The target is a putative quinol monooxygenase from Alphaproteobacteria: MTQRDQLTAAEIRLIAIVQAKPGHEEAVADILKGAVELSRNEEGCLEYSLHRDREAAGRFVFIECWANADALAAHEQTAHFLHLGELLPQHIDGAVDILKLQSLY

The starting binder is a nanobody: QVQLVESGGGLVQVGGSLRLSCVVSGSFDSIAKMGWYRQAPGKRREMVADIVSSIFVSYAGSVKGRFTISRDNAKKTSYLQMNNVKPEDTGVYYCRLTDDDDYWGQGTQVTVSS

Predicted complex (target, then binder):
């Protein structure tokens, strides 16, 4: 097992997918953008970027990497994270989908 | 390993309320999805409610506005508050945790009597 393999085993890599209701796409974009800079400034945040699906304008994707499980847990208690939970439900279809990733490359 | 134990099932009158609890033992990620599913006699198991983290919830259309899912990560517990229950809510209710694998409880019976 290489040193790189040990480091990636500790990191939490995930994708969070948010689906806006029809006509709510820009409201969702604005809400999600409000969390990006604050999340990037958190201790243990290695990656945090927001993207829009180019072929499905209402689908938004966070690409995230956290140094460890404690960093992710701390993120979920921040004011900016909790604020997403207050604002998003009225604008999105269904739950936020989260994919936990294992790096193969 | 992870184990799920449901409680709170039983007999409830139409229009009444019931609260189900699911206690999780073992380790799981804070982003793990917790959920409640149900299976009525002669029917397939169906999703009732999901919660991701502590704030992102989703409901089946048939229970929206009547049921509320919540979780307490410190207590490793998921709750399903069932209000204004109907005869079609009768069934076995299963707690689910999705982390690296799927984990299910043994189920708790809910019976709605008219």
């Amino acid at each position: 097992m290489t040193q790189r393999d040990q480091l990636t085993a500790a990191e939490i890599r995930l994708i969070a997918i948010v689906q806006a209701k029809p006509g709510h796409e820009e409201a969702v974009a604005d809400i999600l953008k409000g969390a990006v800079e604050l999340s990037r400034n958190e201790e243990g945040c290695l990656e945090y970027s927001l993207h829009r699906d180019r072929e499905a304008a209402g689908r938004f994707v966070f690409i995230e990497c956290w140094a460890n499980a404690d960093a992710l847990a701390a993120h979920e208690q921040t004011a900016h994270f909790l604020h997403l939970g207050e604002l998003l439900p009225q604008h999105i279809d269904g739950a936020v989908d989260i994919l936990k990733l294992q790096s193969l490359y | 390993q992870v184990q799920l134990v449901e409680s709170g099932g039983g007999l409830v009158q139409v229009g009444g309320s019931l609260r189900l609890s699911c206690v999780v033992s073992g380790s799981f990620d804070s982003i793990a999805k917790m959920g409640w599913y149900r299976q009525a006699p002669g029917k397939r198991r169906e999703m009732v409610a999901d919660i991701v983290s502590s704030i992102f919830v989703s409901y089946a259309g048939s229970v929206k506005g009547r049921f509320t899912i919540s979780r307490d990560n410190a207590k490793k517990t998921s709750y399903l508050q069932m209000n204004n229950v109907k005869p079609e809510d009768t069934g076995v209710y299963y707690c689910r945790l999705t982390d690296d694998d799927d984990y299910w409880g043994q189920g708790t019976q809910v019976t709605v009597s008219s």

Residues are numbered sequentially along each chain, not by an antibody scheme. None of these binders has been made or tested; all structures and binding effects are predictions.

The nanobody starts with CDR1 against the target's Leu72, Glu76, Ile98 and Lys100, and CDR2 across a largely nonpolar patch that includes the target's Phe81 and Val96. Binder Asp29 in CDR1, and Asp99 and Asp100 in CDR3, form salt bridges with target Lys100. Each trial mutates the best design so far, called the reference.

## Trial 1

In CDR2, binder Ile55 rests on target Phe81, Leu82 and Gly85, while Val57 grazes target Ala95. Would threonine in place of Ile55 and tyrosine in place of Val57 likely compromise the binder's hold?

Yes, the predicted hold weakens, and no reliable pose emerges. Polar threonine may suit the greasy patch poorly, though the bulky tyrosine could also be responsible.

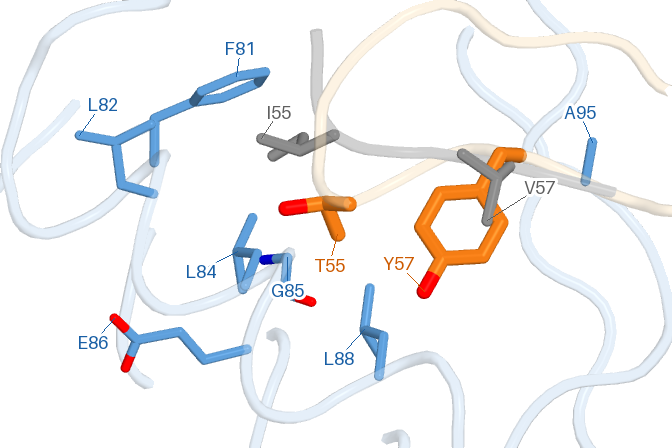
Thr55 and Tyr57, laid onto the earlier design's pose near target Phe81, Leu82 and Ala95, with old side chains gray, new ones orange and target residues blue. In every panel, a dashed line is a polar contact in that particular model; the text follows the consensus of the predictions, so the two can differ.

## Trial 2

CDR2's Phe56 contacts target Phe81 and Val96, and Ser58 meets target Ala95. Good or bad for predicted binding: methionine in place of Phe56, with aspartate in place of Ser58?

Bad, and the binder's placement becomes uncertain. Losing a rigid ring or adding charge beside nonpolar surface could each explain it.

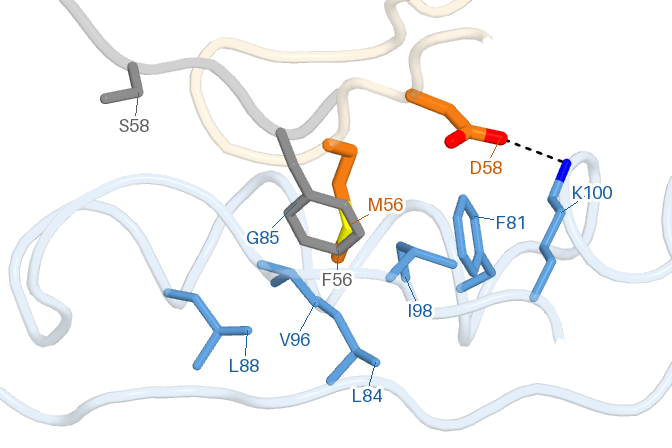
Met56 and Asp58 with target Phe81, Leu88 and Val96.

## Trial 3

CDR1's Ile31 lies against target Leu72, Ile98 and Lys100; CDR2's Ser53 only brushes target Glu76 and Phe81. Would leucine in place of Ile31, with arginine in place of Ser53, be preferred over the reference?

Yes, it is predicted to bind better and becomes the reference. Arg53 forms salt bridges with target Glu64 and Glu76 and lies along Phe81 and Ile98, while Leu31 trades target Ile98 for Leu14. Binder Ile55 gains target Leu84, though Ser30 loses its hydrogen bond to target Glu76. Arginine's long stem and positive tip seem suited to a site both greasy and acidic.

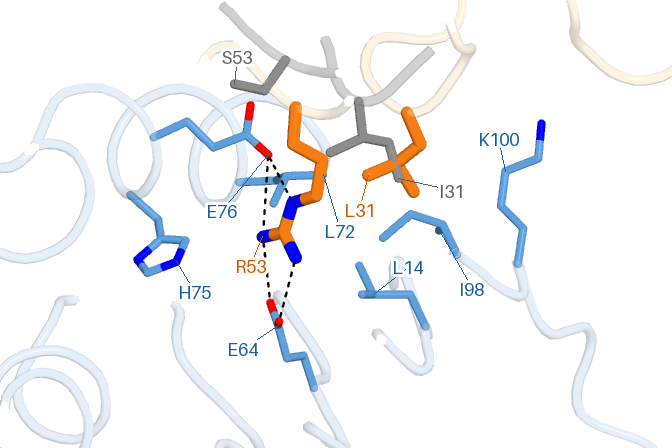
Leu31 and Arg53 with target Leu14, Glu64, Leu72 and Glu76.

## Trial 4

Binder Arg53 now bridges two target glutamates. What is the expected affinity change with serine back in place of Arg53?

A large decrease, with no dependable pose. Leu31 is still present, so it cannot deliver the previous gain without the arginine.

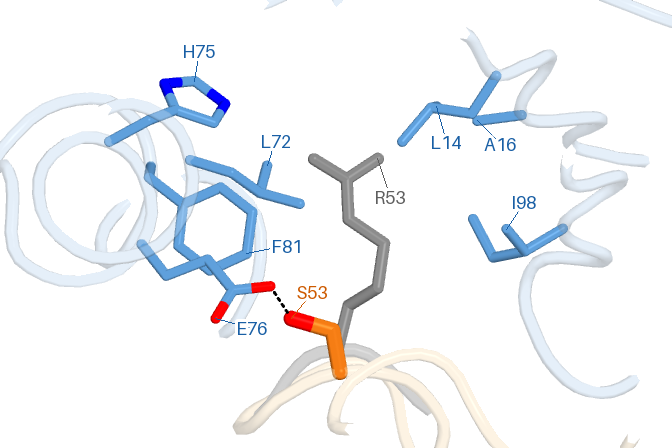
Ser53 with target Leu72, Glu76 and Phe81.

## Trial 5

Binder Phe56 now touches target Leu88 and Val96, and Asp99 pairs with target Lys100. With leucine in place of Phe56 and tyrosine in place of Asp99, does the binder become less sticky?

Yes, much less in the prediction, and its position is unresolved. An aromatic ring and a salt-bridging charge go together, so neither takes the blame alone.

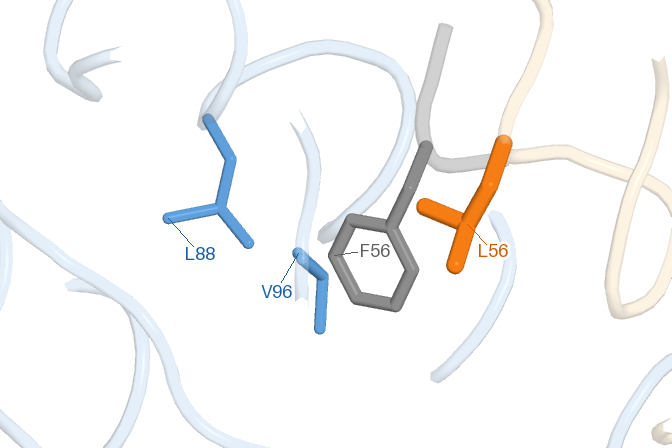
Leu56 with target Leu88 and Val96.

## Trial 6

Besides its salt bridges, binder Arg53 leans on target Phe81 and Ile98. Would valine in place of Arg53 likely loosen the hold?

Yes, the modelled hold loosens. Val53 touches target Glu76 and Phe81, but both salt bridges vanish, and binder Ile55 loses target Leu84. Nonpolar contact apparently cannot replace arginine's reach and charge.

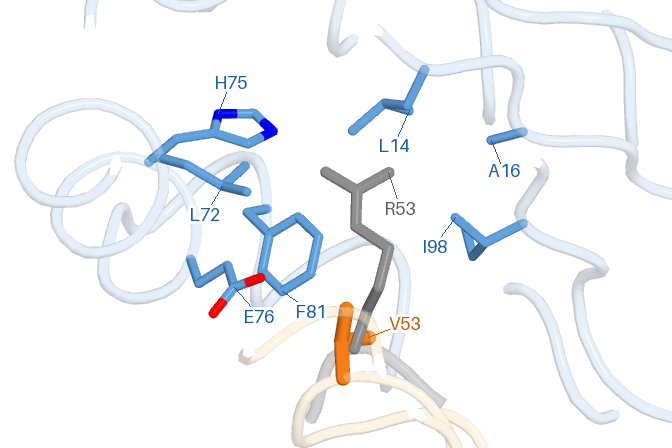
Val53 with target Glu76, Phe81 and Ile98.

## Trial 7

Binder Asp29 lies against target Lys100 and pairs with it, as Arg53 pairs with target Glu64 and Glu76. Good or bad for predicted binding: leucine in place of Asp29, with glycine in place of Arg53?

Very bad, with no trustworthy pose. Given trial 4, removing the arginine could suffice, so little is learned about Leu29.

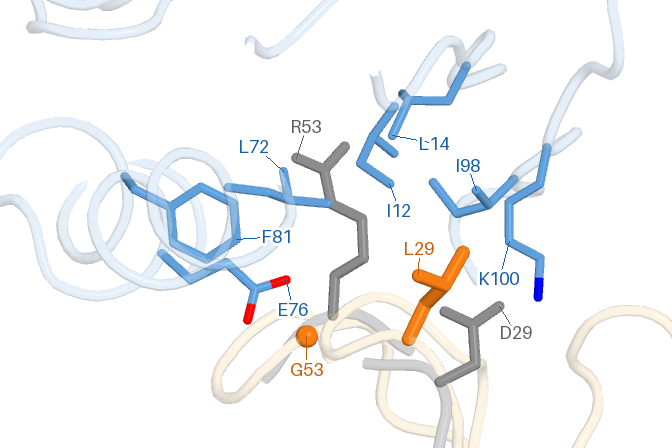
Leu29 and Gly53 with target Ile12, Glu76, Phe81 and Lys100.

## Trial 8

Binder Asp29 and Asp99 both pair with target Lys100. Would a variant with tryptophan in place of Asp29 and tyrosine in place of Asp99 be preferred?

No, the reference is predicted to bind better. Tyr99 rests against the lysine, but Trp29 finds no lasting partner. Two salt bridges are given up, seemingly for too little packing.

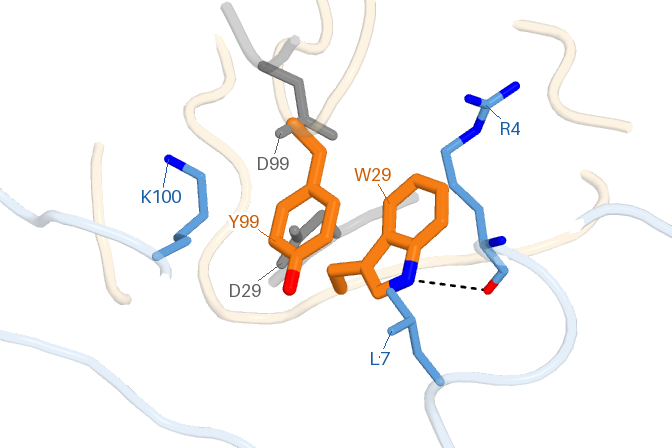
Trp29 and Tyr99 with target Arg4, Leu7 and Lys100.

## Trial 9

Binder Ser58 skims target Gly94 and Ala95, and Asp99 pairs with target Lys100. What affinity change is expected from valine in place of Ser58 and glutamate in place of Asp99?

None to speak of, so the reference stays. Val58 settles onto both target residues, while Glu99 scarcely meets the lysine. A gain and a loss may cancel, or neither may matter much.

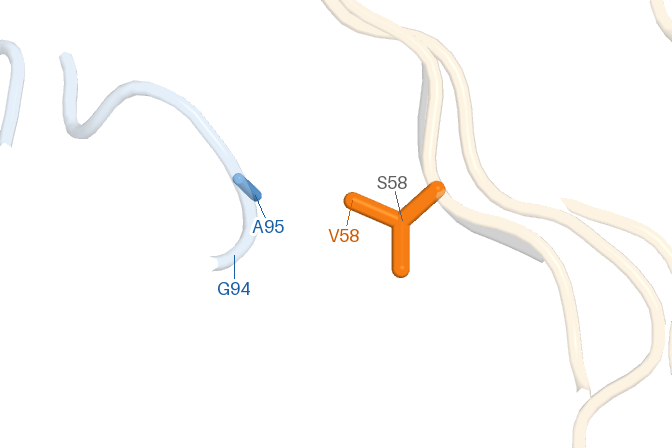
Val58 with target Gly94 and Ala95.

## Trial 10

Binder Val52 sits on target Ile98, beside the salt-bridging Arg53. Do alanine in place of Val52 and tyrosine in place of Arg53 make the binder less sticky?

Yes, far less, by prediction. Tyr53 hydrogen-bonds to target Glu64 and contacts Leu72, Glu76, Phe81 and Ile98, while Ala52 just grazes target Val96. Even a well-packed ring may not make up for the charge, although the smaller alanine could contribute to the loss.

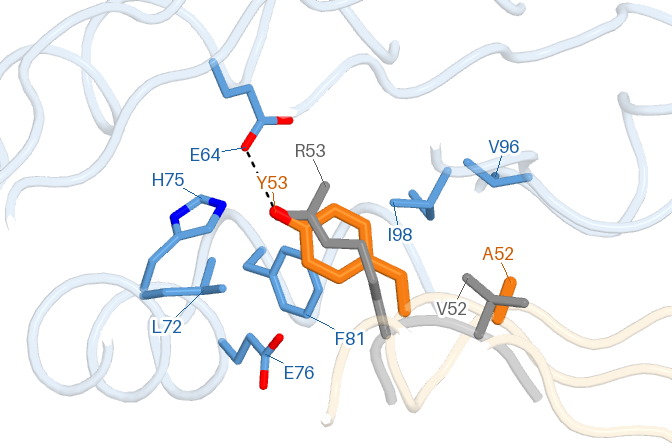
Ala52 and Tyr53 with target Glu64, Glu76, Phe81 and Ile98.

## Trial 11

Binder Asp29 pairs with target Lys100, and CDR2's Ser54 lightly touches target Glu76 and Phe81. Would tyrosine in place of Asp29 and asparagine in place of Ser54 likely compromise the hold?

Yes, the computed hold weakens. Tyr29 reaches target Ile12, Asn54 merely brushes target Gln77, and binder Phe56 loses target Leu88. The new packing apparently falls short of the lost contacts.

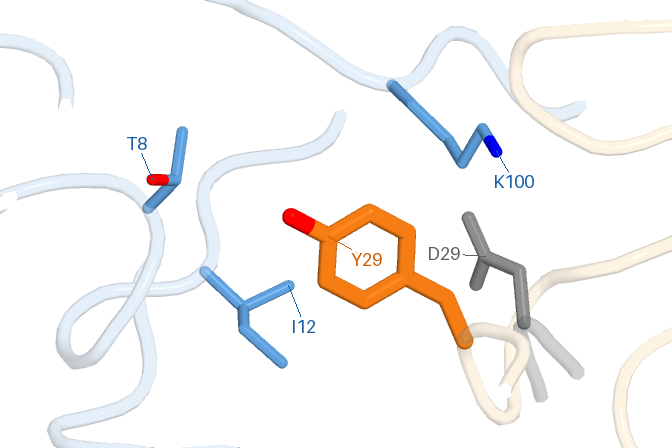
Tyr29 with target Thr8, Ile12 and Lys100.

## Trial 12

Binder Asp29 still pairs with target Lys100, and Ser54 skims target Glu76 and Phe81. Good or bad for predicted binding: leucine in place of Asp29, with threonine in place of Ser54?

Good, and this becomes the reference. Leu29 contacts target Ile12, while Thr54 nestles against target Glu76 and hydrogen-bonds to its backbone. Binder Ser30 regains its bond to Glu76 and touches target Ala73, whose backbone now bonds to the binder's framework Asn73. Binder Val52 loses target Ile98. Threonine's hydroxyl and methyl may help seat the binder on this helix, but the two mutations' shares are unknown.

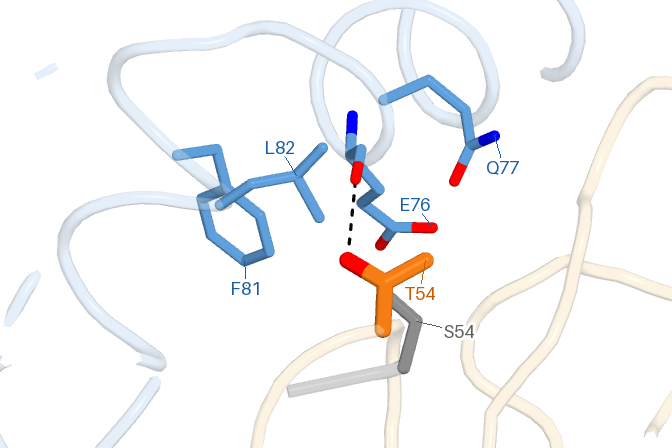
Thr54 with target Glu76, Gln77 and Phe81.

## Trial 13

Binder Ser30 and Thr54 both hydrogen-bond to target Glu76, and Ser30 touches target Ala73. Would aspartate in place of Ser30, with leucine in place of Thr54, be preferred?

No, the prediction favors the reference. Asp30 puts negative charge beside Glu76, and Leu54, lacking a hydroxyl, only grazes target Glu76 and Gln77. CDR2 gains some packing elsewhere, but CDR1 loses some, and binder Asn73 loses its backbone bond. Repulsion and lost hydrogen bonds are plausible causes.

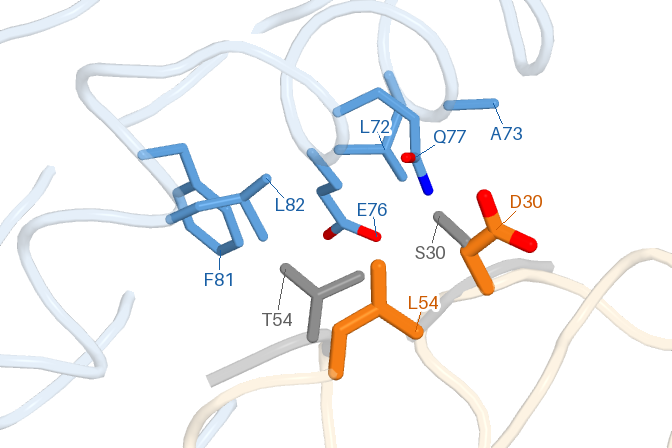
Asp30 and Leu54 with target Ala73, Glu76 and Gln77.

## Trial 14

Binder Leu31 sits among target Leu14, Leu72, Ile98 and Lys100, and Asp99 pairs with that lysine. What affinity change is expected from glycine in place of Leu31 and glutamine in place of Asp99?

A large decrease, with no convincing pose. Emptying the nonpolar site is the likelier cause, since trial 9 tolerates losing Asp99's salt bridge, but neither mutation is tested alone.

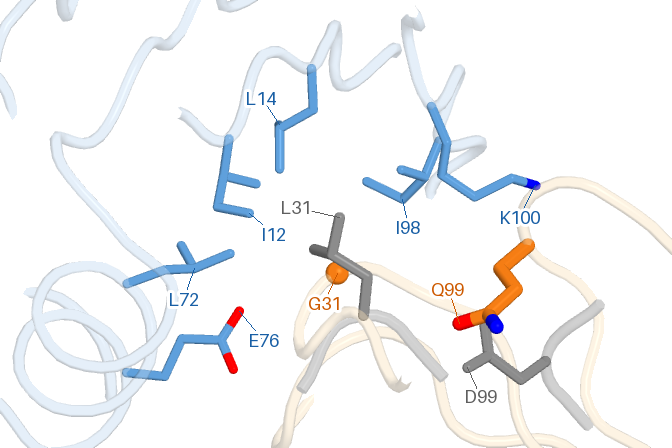
Gly31 and Gln99 with target Leu14, Leu72, Ile98 and Lys100.

## Trial 15

Binder Ile55 covers target Phe81, Leu82, Leu84 and Gly85, and Asp100 pairs with target Lys100. With leucine in place of Ile55 and tryptophan in place of Asp100, does the binder become less sticky?

Yes, predicted stickiness falls sharply and the pose is uncertain. Leucine's different branching may fit the helix poorly, or replacing a charge with a large ring may disrupt CDR3.

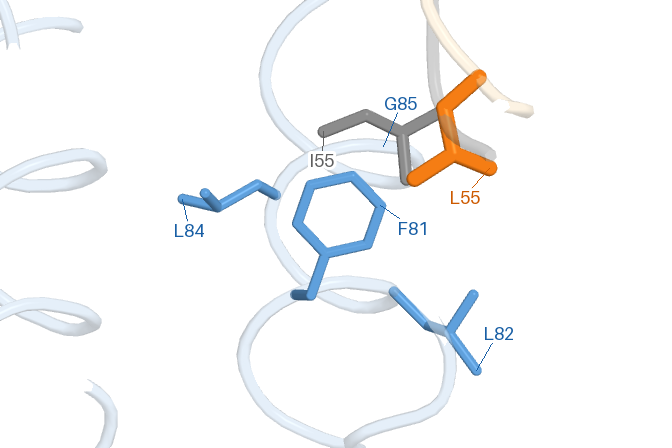
Leu55 with target Phe81, Leu82, Leu84 and Gly85.

## Trial 16

CDR1's Phe28 makes no persistent contact with the target. Would tyrosine in place of Phe28 likely compromise the hold?

Unlikely; the hold is predicted to tighten, and this becomes the reference. Tyr28 has no steady target partner either, so the contacts do not explain the gain.

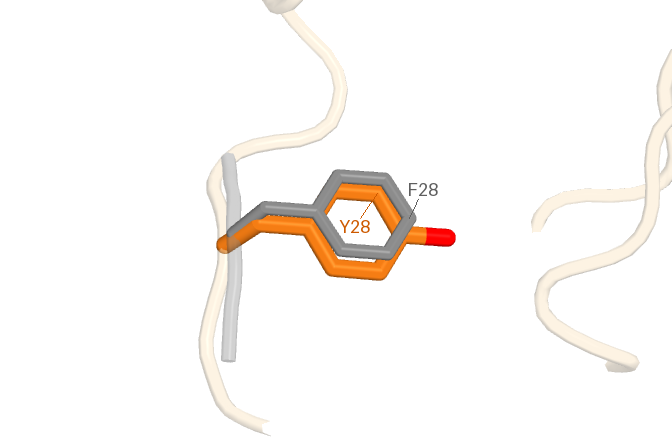
Tyr28 in place of Phe28, with no target residue near enough to draw.

## Trial 17

Binder Ser30 touches target Ala73 and bonds to Glu76, while Thr54 bonds to that glutamate's backbone. Good or bad for predicted binding: threonine in place of Ser30, with asparagine in place of Thr54?

Very bad. Thr30 keeps the bond to Glu76, but Asn54 only skims target Gln77, and both Thr30 and binder Asn73 lack contact with target Ala73. Minor packing shifts in CDR2 do not compensate. The pair probably unsettles the hydrogen-bond network along this helix.

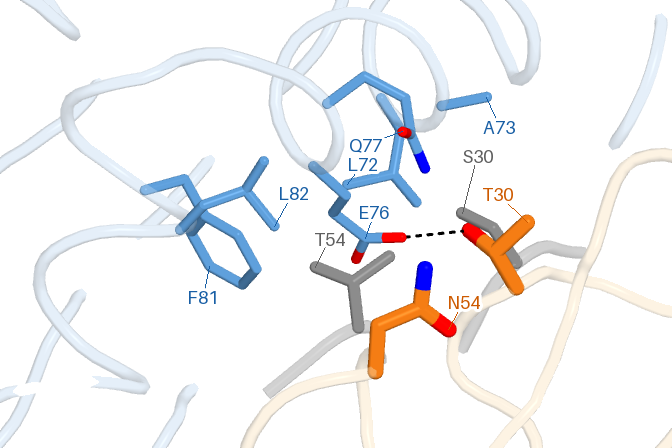
Thr30 and Asn54 with target Ala73, Glu76 and Gln77.

## What the target wants

The best design comes from trial 16 and carries Tyr28, Leu29, Leu31, Arg53 and Thr54. It has a confidently modelled interface and far better predicted binding than the start: QVQLVESGGGLVQVGGSLRLSCVVSGSYLSLAKMGWYRQAPGKRREMVADIVRTIFVSYAGSVKGRFTISRDNAKKTSYLQMNNVKPEDTGVYYCRLTDDDDYWGQGTQVTVSS

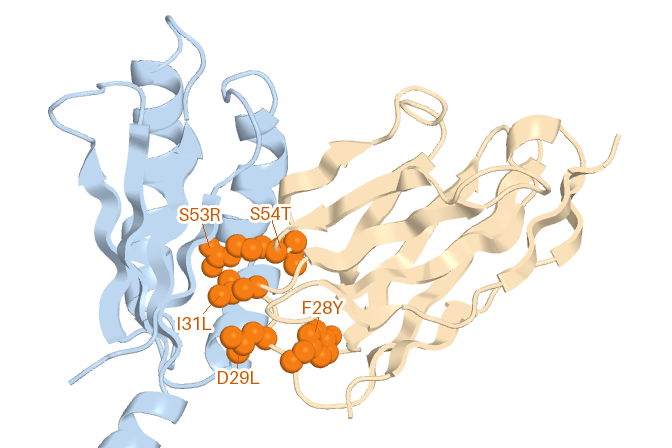
The final complex, with target pale blue, binder pale orange and side chains that differ from the start as orange spheres.

The predictions most clearly favor arginine at binder position 53, pairing with target Glu64 and Glu76; every replacement tried fares worse. They also favor small hydroxyl side chains, Ser30 and Thr54, which join framework Asn73 in hydrogen-bonding to target Glu76.

Around this polar center, the predictions favor nonpolar residues: binder Leu29 on target Ile12 and Ala69, Leu31 among target Leu14, Leu72 and Ile98, Ile55 on the helix around target Phe81, and Val52 and Phe56 on target Val96. This evidence is less direct, because those positions change only in pairs. Tyr28 helps for reasons unknown.

The predictions argue against negative charge beside target Glu76, glycine at binder position 31, large rings at 29, and asparagine or leucine at 54, although each of these is tried only alongside another mutation.